Interviewer: The target is the bacterial ribonuclease VapC: MSRAVLDASALLALLNQEVGAEKVAPFLADAAISTVNLAEVVTRLALAGMPESAIREVLNVLPLETVLFDVEQSIEVGLLAPATRPSGLSLGDRVCLVLARRLDATAVTADQAWADIDAGVSVKLIR

The starting design is a nanobody, numbered sequentially along its chain: QVQLVESGGGLVQPGGSLRLSCAASGSDSLILKMGWYRQAPGEQRESVASMGLIGNSTYADSVKGRFTISRDNAKNTVALQMNSLKPEDTAVYYCHALVLGGFLFLNYWGQGTQVTVSS

Computed backbone of the complex, before any changes:
């Protein structure tokens, strides 16, 4: 129903079939990811030894809209830091939240630290 | 649309070893997980071992320390090294793949290969 924005942990849970993976798949019908969070995912695949050609194939098959990270999003991410600092959210986490807010979408994550964030965005915890 | 072809089964004495192999073909779809299930006569099919894209593996308690799963994502192959085989490992072993098809998980199975551990 609602549009989703995936953080890196949610997409990795799907790709690696971690606990909660089954909750991510339905969101793929209308999902987006920031290029910053995509870089985090690619980083993890590369560190696991996946060659570039295999990584590119995974990205090509995934039905995700990739959204470029721009200057306006950079400002919004920085401005979100005071409200999210006590919860320990990373830069990448704030990137995901900002994109979800901009798209009026649900932010989908495996990180329980997001449970208590009041960032004006619906959050779905997959585990 | 995904086809799985197993090889490597056979007859072996207790304490012996076998290596099962499985190759996946026939799809541009993303294979999220590959692994092995087994079924002995009169029993339910049970998971033996599996491996995800990033190399995370799971094993049934009964095979931990004796079996090792490996996966080659570039070739879409999975192998199961079975050491210290016991008569209770006798079963038909099935290759399994979990595939992301559009927005659904799809399960694909091989035809099975017989493993018999007997004196």
């Amino acid at each position: 129903m609602s549009r989703a924005v995936l953080d890196a942990s949610a997409l990795l849970a799907l790709l690696n079939q971690e606990v909660g993976a089954e909750k991510v798949a339905p969101f793929l019908a209308d999902a987006a990811i920031s290029t910053v969070n995509l870089a985090e995912v690619v980083t993890r695949l590369a560190l696991a030894g996946m060659p570039e050609s295999a990584i590119r194939e995974v990205l090509n098959v995934l039905p995700l809209e990739t959204v470029l990270f721009d200057v306006e999003q950079s400002i919004e991410v920085g401005l979100l830091a005071p409200a999210t600092r006590p919860s320990g959210l990373s830069l990448g986490d704030r990137v995901c939240l900002v994109l979800a807010r901009r798209l009026d979408a649900t932010a989908v994550t495996a990180d329980q630290a997001w449970a208590d964030i009041d960032a004006g965005v619906s959050v779905k915890l997959i585990r | 649309q995904v086809q799985l072809v197993e090889s490597g089964g056979g007859l072996v004495q207790p304490g012996g070893s076998l290596r099962l192999s499985c190759a996946a073909s026939g799809s541009d779809s993303l294979i999220l997980k590959m692994g092995w299930y087994r079924q002995a006569p009169g029993e339910q099919r049970e998971s033996v071992a599996s491996m995800g894209l990033i190399g995370n593996s799971t094993y049934a308690d009964s095979v931990k320390g004796r079996f090792t799963i490996s996966r080659d994502n570039a070739k879409n192959t999975v192998a199961l090294q079975m050491n210290s085989l016991k008569p209770e490992d006798t079963a038909v072993y099935y290759c399994h793949a979990l595939v992301l098809g559009g927005f659904l998980f799809l399960n694909y199975w091989g035809q099975g290969t017989q493993v018999t551990v007997s004196s």

How does it sit?

Designer: All structures and outcomes here are computed, and none is measured. In CDR1, L30 lies against target V58 and V61, and L32 against L15 and Q17. In CDR2, L53 meets target L15 and M50, while I54 and N56 hydrogen-bond to N16. In CDR3, L98 touches target Q17, L100 touches L28, F103 covers L28, A29 and P63, and F105 rests on L14, E22 and A25.

Interviewer: Each round is compared with the working design, the best so far. What does L53→I/I54→P do in CDR2?

Designer: It is inferior by the score. The variant has no reliable pose, so its contacts can't be read. Proline lacks a backbone NH and restricts the loop, which could disturb position 54's bond to target N16, but the isoleucine may also contribute.

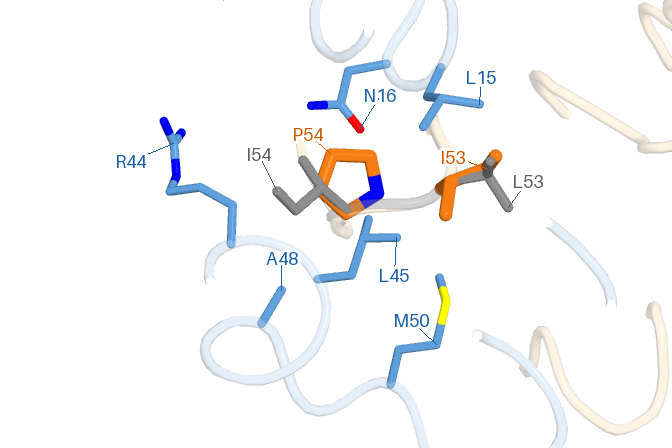
L53→I/I54→P laid onto the earlier design's pose near target L15, N16 and M50, with old side chains gray, new ones orange and target residues blue. Dashes in these pictures mark polar contacts in a single prediction; the text follows the consensus of the predictions, so the two can differ.

Interviewer: And G52→A, in the same loop?

Designer: Predicted affinity rises sharply. Glycine only grazes target N16, whereas alanine packs against it, and binder N56 gains a backbone hydrogen bond and packing there. The methyl probably fills a small gap and steadies the loop, outweighing lost contacts with target A48 and P63. This becomes the working design.

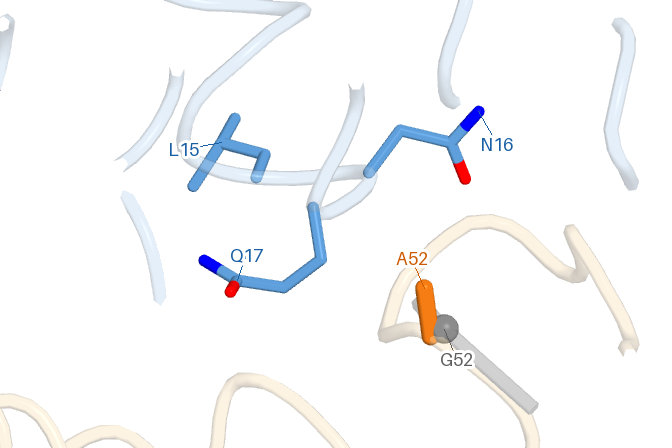
G52→A beside target L15, N16 and Q17.

Interviewer: What about F103→S in CDR3?

Designer: That is superior by the score, and it carries forward. Phenylalanine lies on target L28 and A29; serine sits against P26 and A29, while binder A52 picks up target Q17. A small polar residue may fit this patch more easily than a bulky ring.

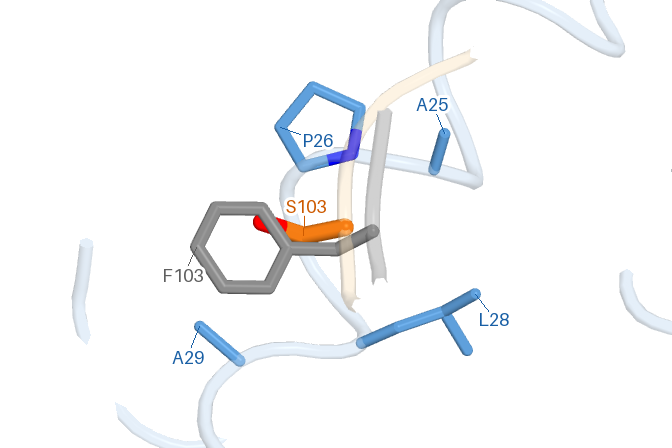
F103→S with target A25, P26, L28 and A29.

Interviewer: How does N56→F/G102→P fare, across CDR2 and CDR3?

Designer: Predicted affinity falls, so the working design stands. Phenylalanine still touches target N16, but both of the asparagine's hydrogen bonds disappear. Proline gives up glycine's faint contact with target L28 and P63. The missing bonds are a plausible cause, though the two replacements can't be separated.

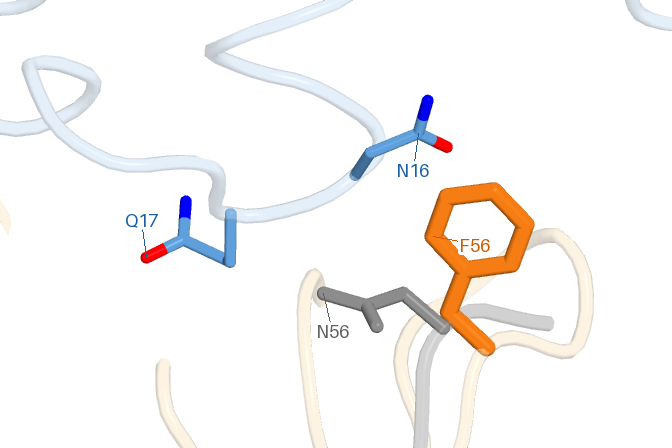
N56→F next to target N16 and Q17.

Interviewer: And A52→V/G55→R, both in CDR2?

Designer: The pair is inferior by the score and is dropped. Valine keeps alanine's contacts with target N16 and Q17. Arginine skims target G49 and P51, where glycine skimmed N16. Binder N56 loses its backbone bond to N16, and L32 and K33 lose some packing. Either larger side chain might be displacing the loop.

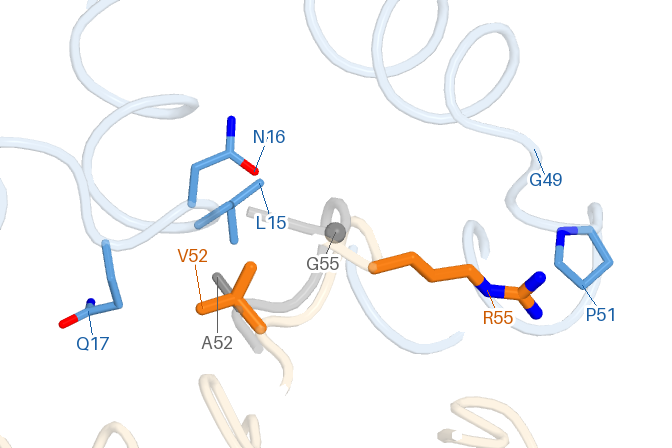
A52→V/G55→R among target N16, Q17, G49 and P51.

Interviewer: What happens with D28→N in CDR1?

Designer: Predicted affinity is essentially unchanged, and D28 stays. Aspartate brushes target V61; asparagine brushes V61 and E57. Removing a negative charge near a glutamate might sound helpful, but this position seems too loosely engaged to matter much.

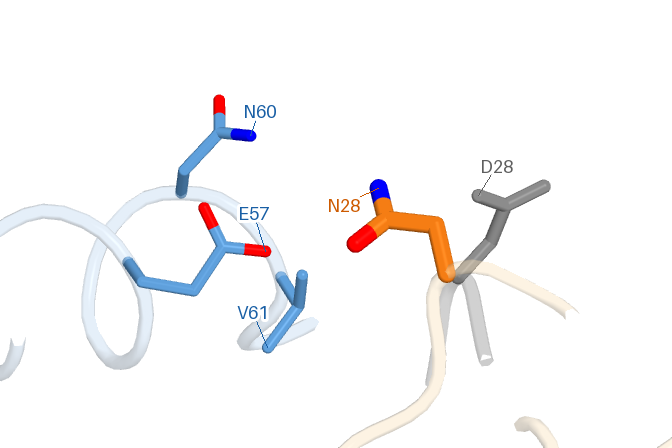
D28→N near target E57, N60 and V61.

Interviewer: What of S29→V/K33→T, also in CDR1?

Designer: Predicted affinity rises, and both join the working design. Serine has no lasting target contact, while valine lightly touches V61. Threonine packs against target Q17, as lysine does. Binder A52 loses target Q17, and F105 loses A21. The contacts don't explain the gain, and neither replacement can take the credit alone.

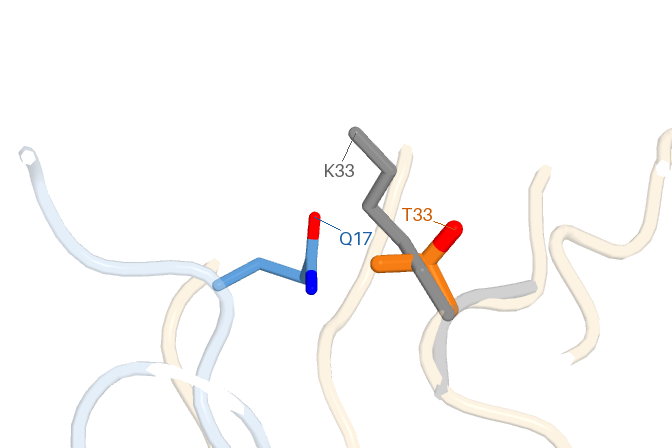
K33→T beside target Q17.

Interviewer: And S57→T in CDR2?

Designer: By the score it is superior, so it is kept. Neither serine nor threonine steadily touches the target. However, binder G55 gains a backbone hydrogen bond to target N16, and N56 gains a bond to the backbone of Q17, although T33 slips off Q17. The branched threonine may help by holding the neighboring turn in a suitable shape.

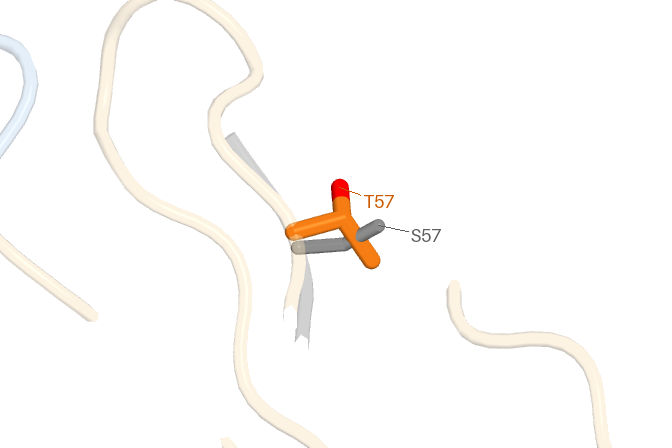
S57→T, with no target residue close enough to be drawn.

Interviewer: What does L100→K do in CDR3?

Designer: Predicted affinity falls steeply, and leucine stays. Both side chains pack against target L28, but lysine brings a charge to a hydrophobic contact, which is probably costly. Binder L53, I54 and F105 also lose target V58, L15 and E22 respectively, while framework A74 meets P51, suggesting that the whole nanobody shifts.

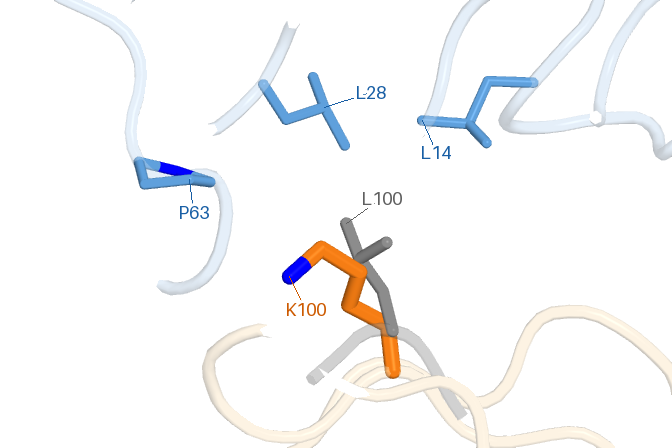
L100→K with target L14, L28 and P63.

Interviewer: And N56→D/F105→T, in CDR2 and CDR3?

Designer: It is far inferior by the score and is set aside. Aspartate keeps packing and a hydrogen bond with target N16, but loses the bonds to the N16 and Q17 backbone, perhaps because its side chain cannot donate to a carbonyl. Backbone bonds from binder 54, 55 and 56 go too. Threonine scarcely reaches target A25, where phenylalanine covers L14, E22 and A25. Two regions lose contacts together, so the cost can't be apportioned.

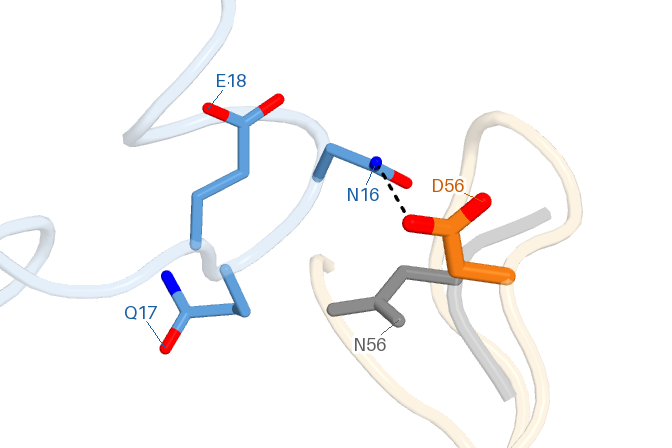
N56→D near target N16, Q17 and E18.

Interviewer: What about F105→I by itself?

Designer: Predicted affinity falls, so F105 remains. Isoleucine holds target A25 but misses L14 and E22. Binder I54 also loses its backbone bond to target N16, though T33 regains Q17. Being hydrophobic is apparently insufficient here: the ring's breadth seems needed to span the patch, which also fits threonine's poor reach.

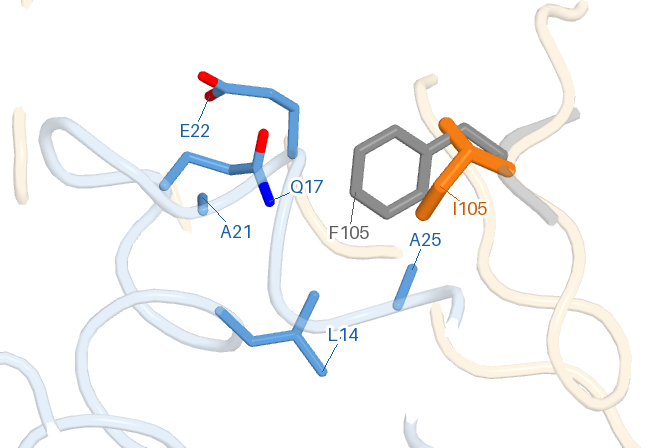
F105→I against target L14, E22 and A25.

Interviewer: And L30→I in CDR1?

Designer: The two are about level by the score, and leucine is retained. Isoleucine keeps target V61 and L62 but lets go of V58, while binder L53 and I54 lose V58 and L15 respectively. This hydrophobic patch appears to accept either shape.

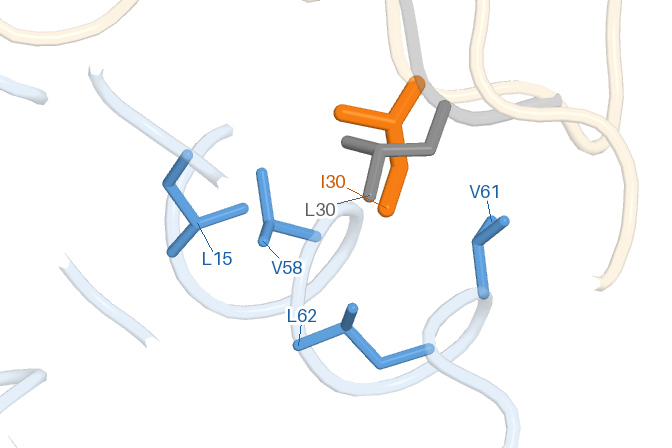
L30→I with target V58, V61 and L62.

Interviewer: How does S103→Q fare in CDR3?

Designer: Predicted affinity hardly moves, so serine stays. In the working design it now touches target P26 and L28, whereas glutamine lies on A29. Binder L32 loses target L15, and D28 is no longer close to the like charge of E57. Since glutamine matches serine, the earlier gain may owe more to removing the hydrophobic ring than to small size.

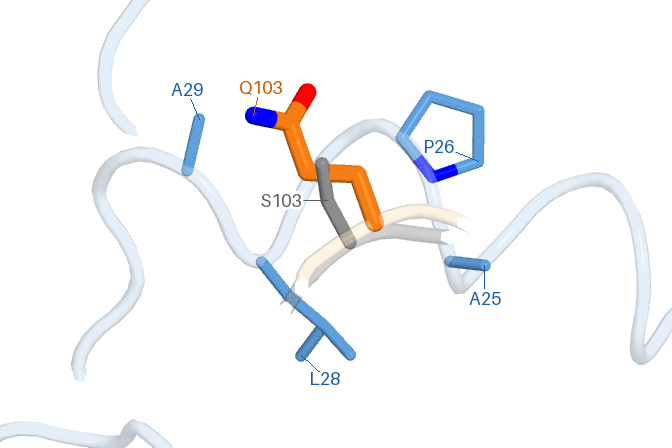
S103→Q beside target P26, L28 and A29.

Interviewer: And A52→V alone in CDR2?

Designer: It is inferior by the score, and alanine is kept. Valine still meets target N16, but binder G55 loses its backbone bond to that residue and I54 loses target L15. A new contact from binder F105 to target Q17 doesn't compensate. Taking glycine, alanine and valine together, the space seems to suit a single methyl.

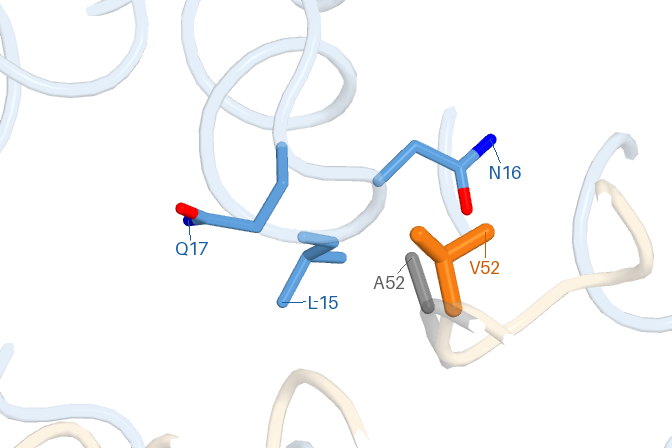
A52→V with target L15, N16 and Q17.

Interviewer: What does L32→F do in CDR1?

Designer: Predicted affinity falls, leaving L32 in place. Phenylalanine keeps leucine's contacts with target L15 and Q17 and adds L14, but binder L53 loses target V58. The ring may nudge the neighboring loop out of position, so a wider contact need not be a better fit.

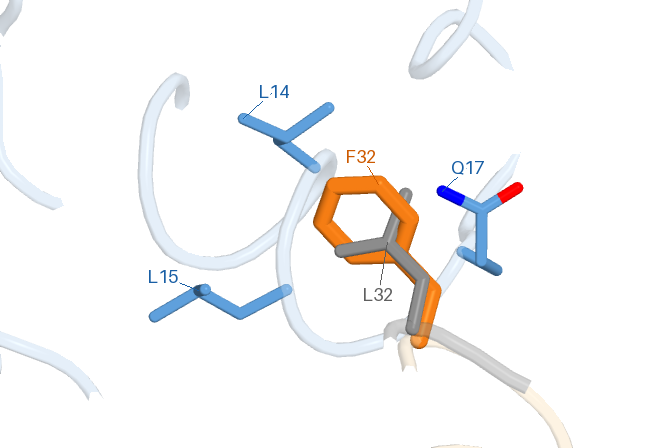
L32→F against target L14, L15 and Q17.

Interviewer: Which design is best overall?

Designer: The one carrying S29→V/K33→T/G52→A/S57→T/F103→S, which is far superior to the start by the score and has a confidently predicted interface: QVQLVESGGGLVQPGGSLRLSCAASGSDVLILTMGWYRQAPGEQRESVASMALIGNTTYADSVKGRFTISRDNAKNTVALQMNSLKPEDTAVYYCHALVLGGSLFLNYWGQGTQVTVSS

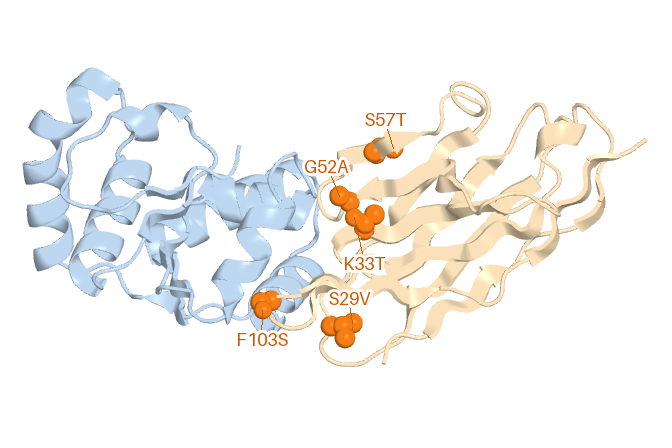
The whole final complex, with the target pale blue, the binder pale orange and the side chains that differ from the start as orange spheres.

Interviewer: What does this target want from a binder?

Designer: The predictions favor a CDR2 turn that hydrogen-bonds around target N16 and Q17, using the backbone of I54, G55 and N56 and the amide of N56. Alanine fits best at binder 52, and threonine at 57 seems to support the turn indirectly.

Around that polar center, they favor hydrophobic packing: leucine or isoleucine at binder 30 against target V61 and L62, leucine at 32 against L15 and Q17, and L53 and I54 on the patch containing L15, L45, M50 and V58. In CDR3, L98 meets target Q17, leucine at 100 suits L28, and phenylalanine at 105 spans L14, E22 and A25. Binder 103 does well with serine or glutamine, and V29 and T33 are favored as a pair.

The predictions argue against lysine at binder 100, a smaller side chain at 105, extra bulk at 32 or 52, phenylalanine at 103, and replacements that cost CDR2 its hydrogen bonds to target N16.